# An antibody Fv against a DUF177 domain-containing protein

The target is a DUF177 domain-containing protein, or possibly one domain of it, from an unclassified Candidatus Omnitrophota bacterium.

Target sequence: MKLDIARLADGKEVIFRESWDPIDYDLNVPGREHKSSLDVEAIVQRDSGIIKVKVLLRSLLCLTCSRCFKDFEQGLDKVLNFIYSVDLSEKKIELDDDIRGELILDYPQKILCKEDCKGMCPYCGADLNIEKCKCSYSV

Starting Fv: VH: EVQLQQSGAELVKPGASVKLSCKASGYTFTDDNMHWVKQRPGRGLEWIGRIIPKAGNTKYNEKFKSKATLTVDKPSSTAYMQLSSLTSEDSAVYYCARMLYYRHYSLAYWGQGTTLTVSS VL: QAVVTQESALTTSPGETVTLTCRSSTGAVTTRNYANWVQEKPDHLFTGLIGGTSNRVPGVPARFSGSLIGNKAALTITGAQTEDEAIYFCALRHNKLWVFGGGTKLTVL

A model of the two together, with the target as the first chain:
């Protein structure tokens, strides 16, 4: 997303909107894939030599549970805030790498389909949320 | 059932413009990207570009950037391609194709094609 | 500009296994090229078979499979049928753009 800031007056808020194809921005990683386009809304305001950008991100994700390994859906609704210092030669700001970086870096270490997911039996693979494991395995 | 119904054959003169349509049904129009492809006999398939219906974002093959303009009308679930400054080289069959967005990333469903003939 | 190359023609028999290949001029084909396979039957009837290298489009027969073999994308038809006689195009994604191969005419005798 390139923001045209050449005509942005001080204190004036301007909104830019795009939809991103996740494969164009390498947004999909194993266990966290976009089921929809990523909606990107940038709310931009100039304050003297500083450009403040608030980015609203919306998508639908397919996630893999870290405990039971089943796929589930979850909405993405994320707010990012960026500050840019611009000089007189700067007429556009490019947000792509900053937005992508924040999406990738904010990847949780554990993804659970529900808070109390009981997971999968490590010996037989039973989904402990819907059945009891009958394994006669000595721990 | 997914269907892409394209507009009928066109016979046009050189220098004119034409607007081809592709009406989608059987799925949520804004969920997937719409691609456009050109086929000429003996020249195989050429990818023209694609549009993301939600916001109208486009990408074009460099060869078609000054030739084709992709748009959508979300209420009617219809994608359009306008071809400008027509020449005999634009005589072809043109297809719309829905790219399944999630996990497949496949040109799964194709329209029946629109034959464009540019003749003086 | 990337050039995508396919066999121009292949012949097989019913029940045989046949593999079509798809090569890129820019280097090895990887999963980042999101290889697509599309079937054209008579009267310009186009059907997507495979996308993202190996993901079968819903409703496509299981005899169609996609893979990477060496530096190429591949479409394998296991147990070819007479109805599989068609032209098969591959498409590869390069620099956010799509490039089609020249197509392979598969004859089933």
């Amino acid at each position: 997303m390139k923001l045209d800031i050449a005509r942005l007056a001080d204190g004036k808020e301007v909104i830019f909107r795009e939809s991103w194809d996740p494969i164009d921005y390498d947004l999909n990683v194993p266990g966290r894939e976009h089921k929809s386009s990523l909606d990107v809304e940038a709310i931009v305001q100039r304050d003297s030599g500083i450009i403040k950008v608030k980015v609203l991100l919306r998508s639908l994700l397919c996630l893999t549970c870290s405990r039971c390994f089943k796929d589930f859906e979850q909405g993405l609704d994320k707010v990012l805030n960026f500050i840019y210092s611009v000089d007189l030669s700067e007429k556009k700001i490019e947000l792509d790498d900053d937005i992508r970086g924040e999406l990738i870096l904010d990847y949780p270490q554990k993804i659970l389909c529900k808070e109390d997911c009981k997971g999968m039996c490590p010996y037989c693979g039973a989904d402990l949320n819907i059945e009891k494991c009958k394994c006669s395995y000595s721990v | 059932e997914v269907q892409l119904q394209q507009s009928g054959a066109e016979l046009v003169k050189p220098g004119a413009s034409v607007k081809l349509s592709c009406k989608a049904s059987g799925y949520t129009f804004t969920d997937d990207n719409m691609h456009w492809v050109k086929q000429r006999p003996g020249r195989g398939l050429e990818w023209i570009g694609r549009i993301i219906p939600k916001a109208g974002n486009t990408k074009y093959n460099e060869k078609f950037k000054s030739k084709a303009t992709l748009t959508v009308d979300k209420p009617s679930s219809t994608a359009y391609m306008q071809l400008s400054s027509l020449t005999s080289e634009d005589s072809a069959v043109y297809y719309c194709a829905r790219m399944l967005y999630y996990r497949h990333y496949s040109l799964a469903y194709w329209g029946q094609g629109t034959t464009l003939t540019v003749s003086s | 500009q990337a050039v995508v190359t396919q066999e121009s023609a292949l012949t097989t028999s019913p029940g045989e296994t046949v593999t079509l290949t798809c090569r890129s001029s820019t280097g090895a084909v990887t999963t980042r090229n999101y290889a697509n396979w599309v079937q054209e039957k008579p009267d310009h009837l186009f059907t997507g078979l495979i996308g993202g290298t190996s993901n079968r489009v819903p409703g496509v027969p299981a005899r169609f499979s996609g893979s990477l073999i060496g530096n190429k994308a591949a479409l394998t038809i296991t147990g070819a049928q007479t109805e599989d006689e068609a032209i098969y195009f591959c498409a590869l994604r390069h620099n956010k753009l799509w490039v089609f191969g020249g197509g392979t005419k598969l004859t089933v005798l």

The site is rich in acidic residues. It runs from a strand bearing S19 through D21 into a short helix with I23 and D24, and takes in a second stretch from E33 to D39. Binder residues are marked VH or VL and numbered sequentially along each chain; unmarked residues are the target's.

Every structure and change in binding here is computed, not measured. Each trial is compared with the template, the best design so far. Substitutions come in pairs, so neither can be judged alone.

## The VH loops around D21

Trial 1. VH I52 rests on S19 and D21, while VH L100 makes no lasting contact. Is VH I52→M/L100→G likely to hurt the interaction?

Prediction: No, it should help greatly, and both substitutions enter the template. The methionine also reaches W20, and VH Y105 trades its hydrogen bond to N28 for one to D21. The glycine makes no steady contact but may let CDR-H3 settle differently.

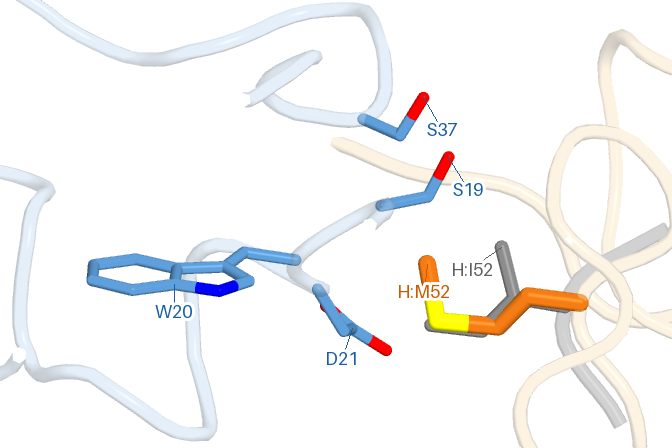
VH I52→M beside S19, W20 and D21, with the old side chain gray, the new one orange and target residues blue. Dashes in these pictures mark polar contacts in a single prediction; a bond that most other predictions lack is treated as absent in the text.

Trial 2. VH Y101 lies across D21, P22 and K35 to S37; VH Y105 hydrogen-bonds to D21 and leans on I23. Does VH Y101→A/Y105→R strengthen, weaken or preserve binding?

Prediction: It weakens it, by this estimate. The arginine forms a salt bridge with D21, but the alanine only grazes H34. One new charge pair probably cannot replace a ring's broad contact.

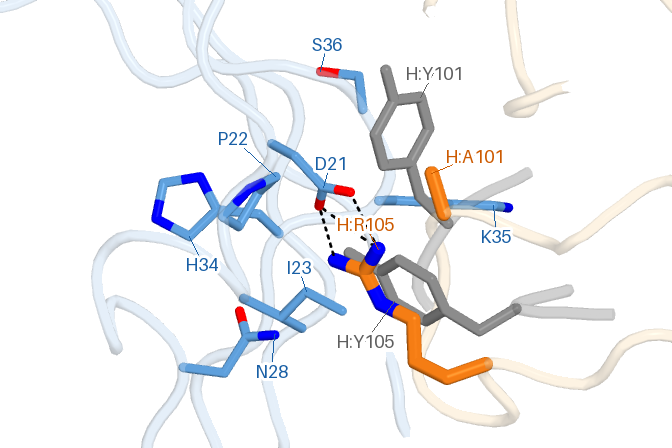
VH Y101→A/Y105→R near D21, P22, I23 and S36.

Trial 3. VH N33 only brushes D21 in this template, and VH Y101 spans D21, P22 and K35 to S37. Which way does VH N33→H/Y101→F shift affinity?

Prediction: Downward; affinity likely drops. The histidine hydrogen-bonds to D21, and the phenylalanine keeps all those contacts but K35. Crowding or the missing hydroxyl could matter, though the contacts offer no clear explanation.

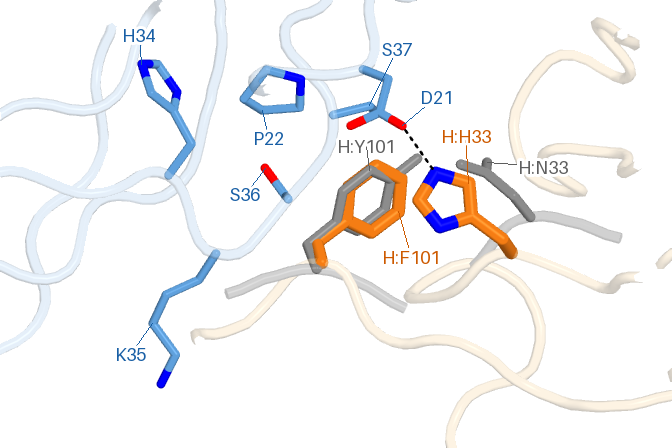
VH N33→H/Y101→F near D21, P22, S36 and S37.

Trial 4. VH N33 sits at the edge of D21, and VH A55 rests on E18 and S19. Would VH N33→R/A55→I hurt the interaction?

Prediction: Yes, it likely hurts it badly. The isoleucine extends to R17 and the arginine pairs with D21, but VH Y101 and VH Y105 both lose D21. The long arginine may be displacing them.

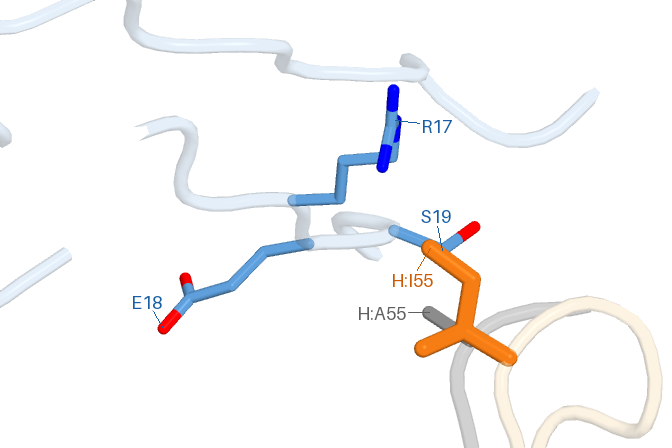
VH A55→I beside R17, E18 and S19.

## CDR-H2 and its neighbors

Trial 5. VH R50 forms a salt bridge with D24, and VH A55 touches E18 and S19. What is your estimate for VH R50→K/A55→D: stronger, weaker or unchanged binding?

Prediction: Stronger, by this estimate, and both join the template. The lysine bridges D21 as well as D24, while the aspartate hydrogen-bonds to the side chain and backbone of S19. Either may help by adding polar partners without adding much bulk.

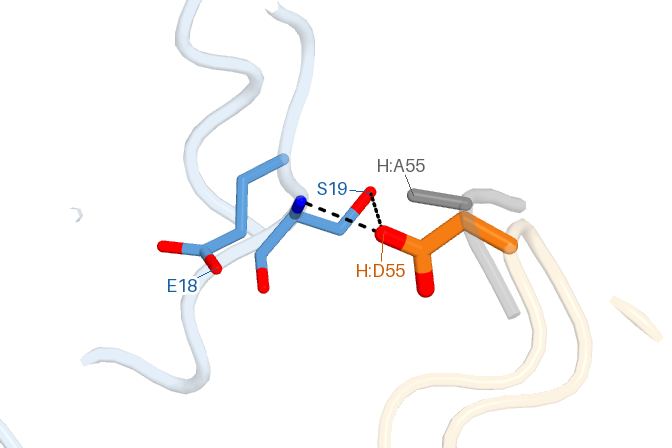
VH A55→D beside E18 and S19.

Trial 6. VH M52 covers S19 to D21, and VH Y101 reaches from D21 to S37. In which direction does VH M52→I/Y101→K move affinity?

Prediction: Downward, and likely by a lot. The isoleucine misses W20. The lysine hydrogen-bonds to S37 but leaves D21, P22 and K35, suggesting that a thin chain cannot fill the ring's place.

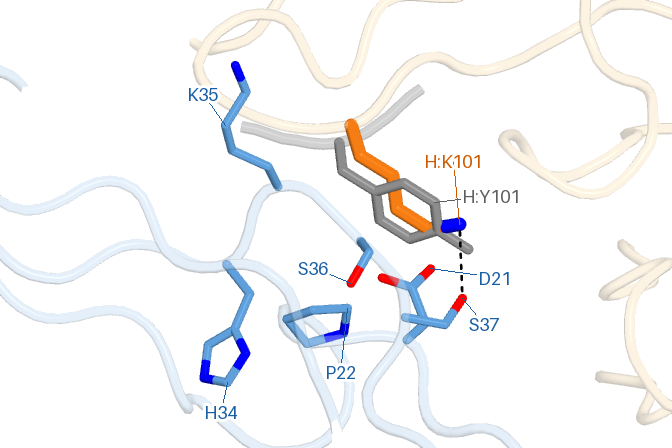
VH Y101→K near D21, P22, S36 and S37.

Trial 7. VH N33 now hydrogen-bonds to D21, and VH D55 holds S19 by side chain and backbone. Is VH N33→S/D55→S likely to do harm?

Prediction: Yes, it likely weakens the interaction. VH S33 scarcely reaches D21, and VH S55 keeps only the backbone hydrogen bond. VH Y105 also loses its bond to D21. The serines may simply be too short to maintain this network.

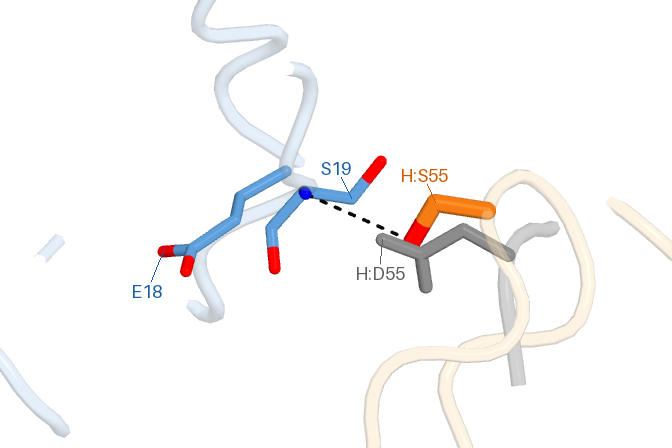
VH D55→S beside E18 and S19.

## The VL contacts and the rim

Trial 8. VH Y102 lies against E33, K35 and C62, while VL K96 skims D24. Does VH Y102→W/VL K96→L strengthen, weaken or preserve binding?

Prediction: It roughly preserves it, by this estimate, and the template stays. Tryptophan meets the same three residues, and leucine settles against D24. This patch seems to accept either aromatic ring.

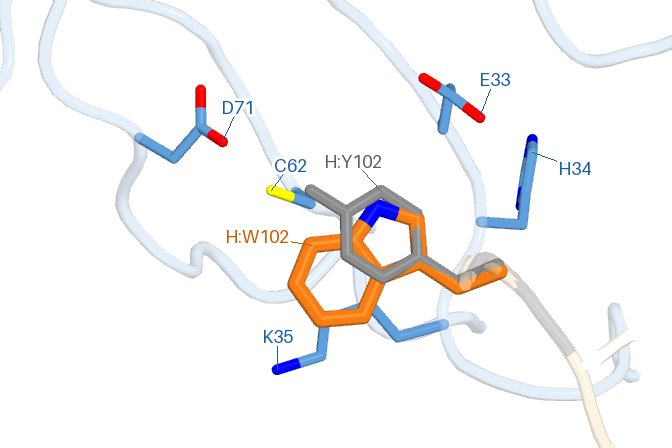
VH Y102→W beside E33, K35 and C62.

Trial 9. VH M52 covers S19 to D21. VL R93 contacts I23, hydrogen-bonds to its backbone and forms a salt bridge with D24. Where does VH M52→I/VL R93→L send affinity?

Prediction: Upward; affinity likely rises, and both are carried forward. The isoleucine keeps W20 this time, and the leucine contacts only I23. VH K59 gains a hydrogen bond to Y25, and VL K96 a salt bridge to the target's D96. Leucine plausibly suits the hydrophobic I23, while VH K50 can still balance D24.

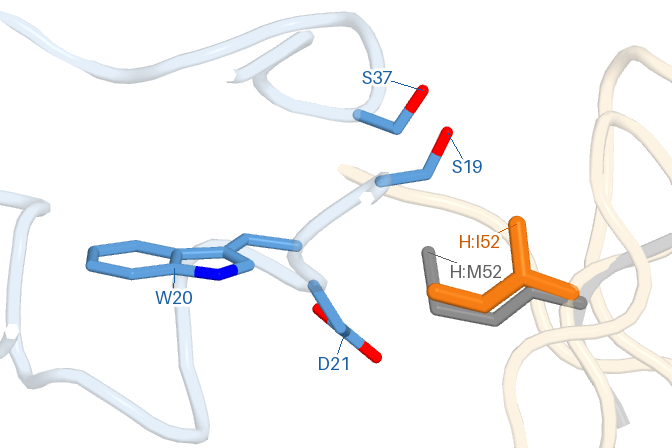
VH M52→I beside S19, W20 and D21.

Trial 10. VH Y101 spans D21, P22 and K35 to S37, and VL Y34 leans on I23. Should we expect VH Y101→N/VL Y34→R to hurt?

Prediction: Yes, probably severely. The asparagine retains only S36, and the arginine hardly meets I23 or N28. Losing both aromatic surfaces is the likely cost.

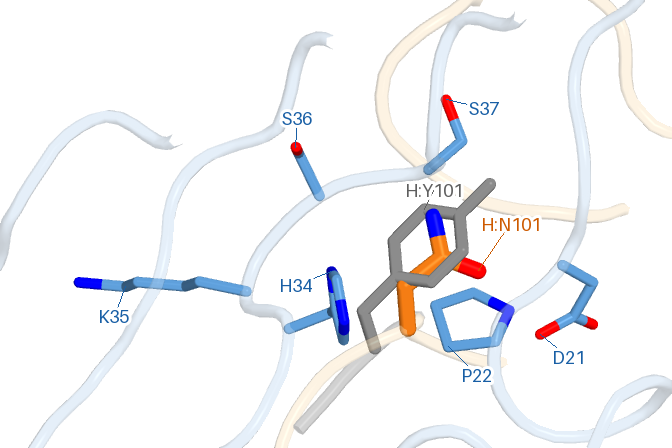
VH Y101→N near D21, P22, S36 and S37.

Trial 11. VH N57 touches E18 and hydrogen-bonds to the S19 backbone. VL R32 pairs with D26 but lies near the like-charged R100. Is binding stronger, weaker or the same with VH N57→H/VL R32→H?

Prediction: Weaker, by this estimate. VH H57 keeps only E18, and VL H32 has no lasting contact. Any relief from repulsion apparently fails to repay the lost hydrogen bond and salt bridge.

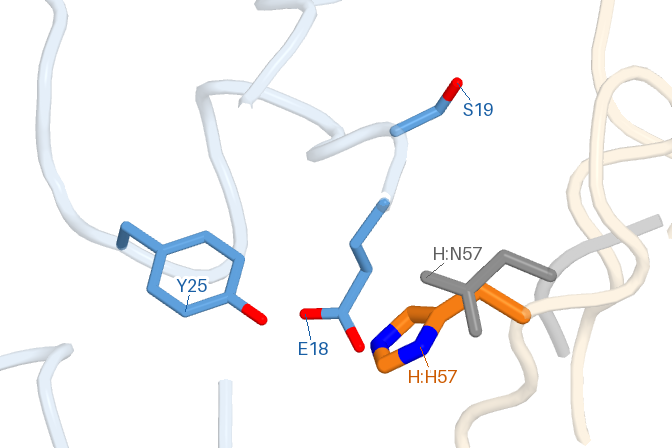
VH N57→H near E18, S19 and Y25.

Trial 12. VH D55 hydrogen-bonds to S19, and VL Y34 rests on I23. Which way does VH D55→H/VL Y34→R push affinity?

Prediction: Downward; it likely falls. The histidine contacts R17 and hydrogen-bonds to S19 and the E18 backbone, and the arginine still meets I23. The bonds to Y25, E33 and D96 disappear, however, perhaps because the Fv shifts slightly.

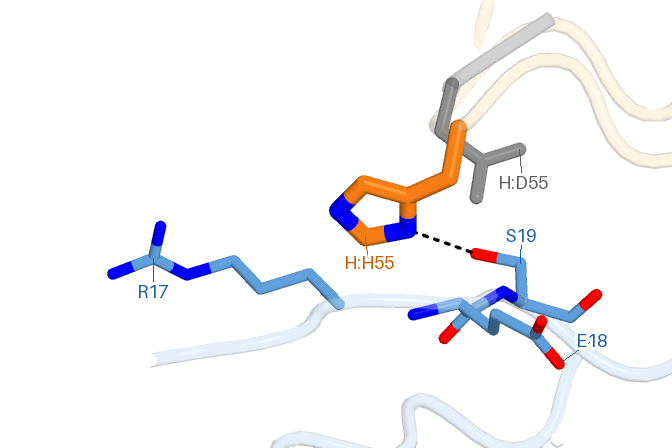
VH D55→H beside R17, E18 and S19.

## CDR-H3 and the S19 strand

Trial 13. VH Y101 covers D21, P22 and K35 to S37, while VH Y105 links D21 and I23. Is VH Y101→N/Y105→R likely to hurt the interaction?

Prediction: Yes, it likely hurts it greatly. The asparagine again holds only S36, and the arginine pairs with D21 while staying on I23. As in trial 2, charge seems a poor exchange for aromatic contact.

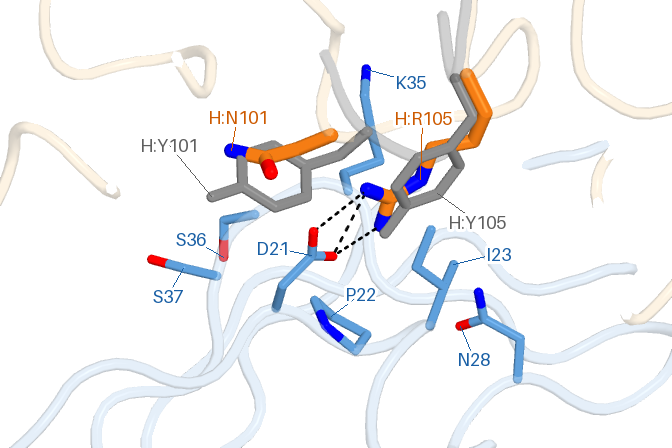
VH Y101→N/Y105→R near D21, I23 and S36.

Trial 14. VH Y105 hydrogen-bonds to D21 beside I23, and VL R32 pairs with D26. Would VH Y105→W/VL R32→H strengthen, weaken or preserve binding?

Prediction: It would weaken it, by this estimate. Tryptophan keeps I23 but loses D21, and histidine offers D26 a hydrogen bond in place of a salt bridge. A ring may not suffice without tyrosine's hydroxyl.

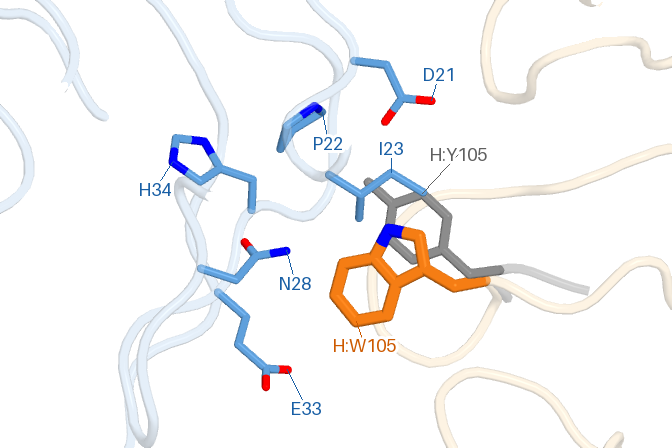
VH Y105→W near D21, I23 and N28.

Trial 15. VH K54 forms a salt bridge with D39, and VH Y105 contacts D21 and I23. In which direction does VH K54→L/Y105→L shift affinity?

Prediction: Downward; affinity likely drops sharply. VH L54 turns to S19, and VH L105 retains only I23. Two acidic residues each lose a polar partner, which probably explains the fall.

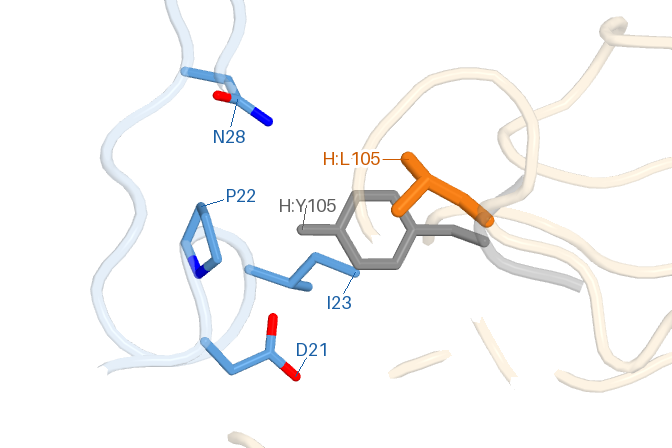
VH Y105→L near D21, P22 and I23.

Trial 16. VH N33 and VH Y105 both hydrogen-bond to D21, the latter also touching I23. Could VH N33→S/Y105→K hurt the interaction?

Prediction: Yes, it likely does, and markedly. The lysine pairs with D21 and keeps I23, but the serine is nearly out of reach, and VH Y101 loses P22 and K35. The original pair may help position that neighboring ring.

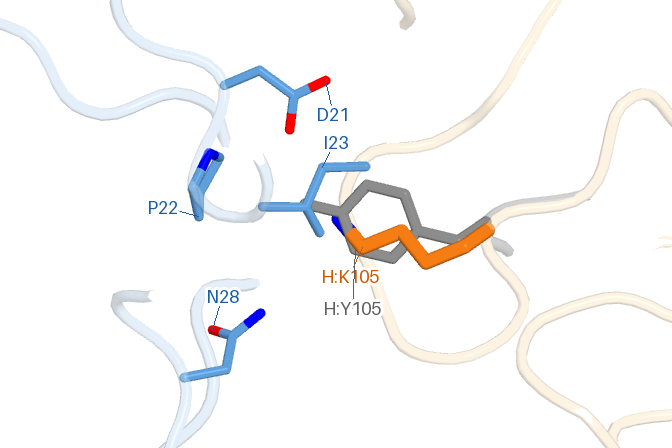
VH Y105→K near D21, P22 and I23.

Trial 17. VH D55 hydrogen-bonds to S19, while VL K96 touches D24 and pairs with the target's D96. Does VH D55→L/VL K96→S strengthen, weaken or preserve binding?

Prediction: It about preserves it, by this estimate, so the template stands. The leucine lies along R17, E18 and S19, and the serine hydrogen-bonds to the D24 backbone. These contacts may offset the lost polar bonds.

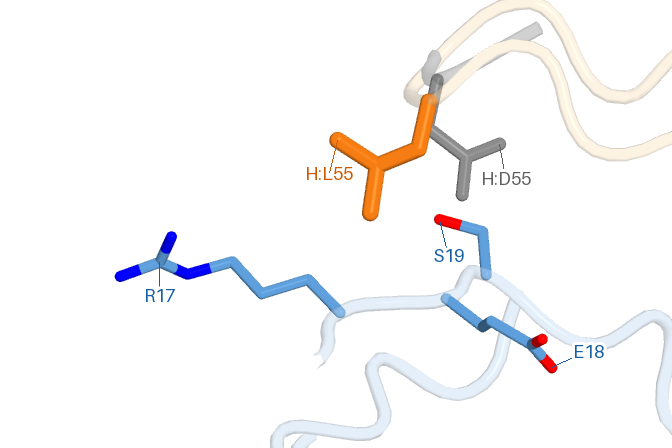
VH D55→L beside R17, E18 and S19.

## What the target wants

The best design comes from trial 9 and carries VH R50→K/A55→D/L100→G and VL R93→L, with VH position 52 back at isoleucine. It is predicted to bind far better than the start, with a confidently modelled interface.

Final Fv: VH: EVQLQQSGAELVKPGASVKLSCKASGYTFTDDNMHWVKQRPGRGLEWIGKIIPKDGNTKYNEKFKSKATLTVDKPSSTAYMQLSSLTSEDSAVYYCARMGYYRHYSLAYWGQGTTLTVSS VL: QAVVTQESALTTSPGETVTLTCRSSTGAVTTRNYANWVQEKPDHLFTGLIGGTSNRVPGVPARFSGSLIGNKAALTITGAQTEDEAIYFCALLHNKLWVFGGGTKLTVL

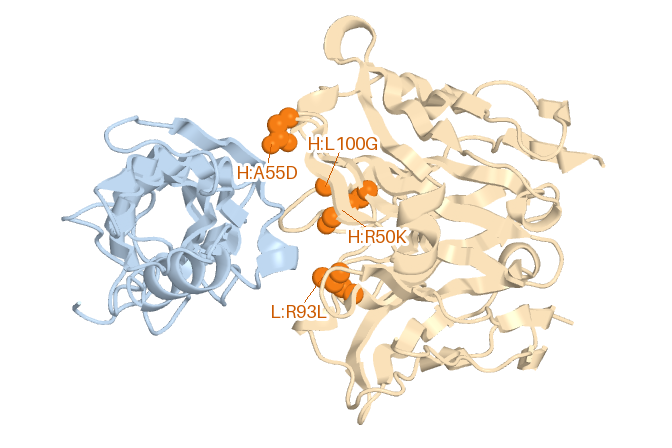
The final complex, with the target pale blue, the binder pale orange and side chains that differ from the start as orange spheres.

The predictions favor tyrosine at VH 101, spanning D21, P22 and K35 to S37, and at VH 105, joining a hydrogen bond to D21 with contact on I23. They favor asparagine at VH 33 beside D21 and lysine at VH 50 between D21 and D24. Every pair that replaces VH N33, VH Y101 or VH Y105 fares worse. Glycine at VH 100 belongs to the best design without making steady contact.

Around this core, the predictions favor VL Y34 and VL L93 against I23, VH N57 on the S19 backbone, and positive charges at VH 54 and VL 32 for D39 and D26. There appears to be more freedom at VH 52 (isoleucine or methionine), VH 102 (tyrosine or tryptophan), VH 55 (aspartate, or leucine in one pairing) and VL 96.

They argue against adding positive charge merely because the site is acidic: every new salt bridge to D21 from VH 33 or VH 105 comes with weaker predicted binding.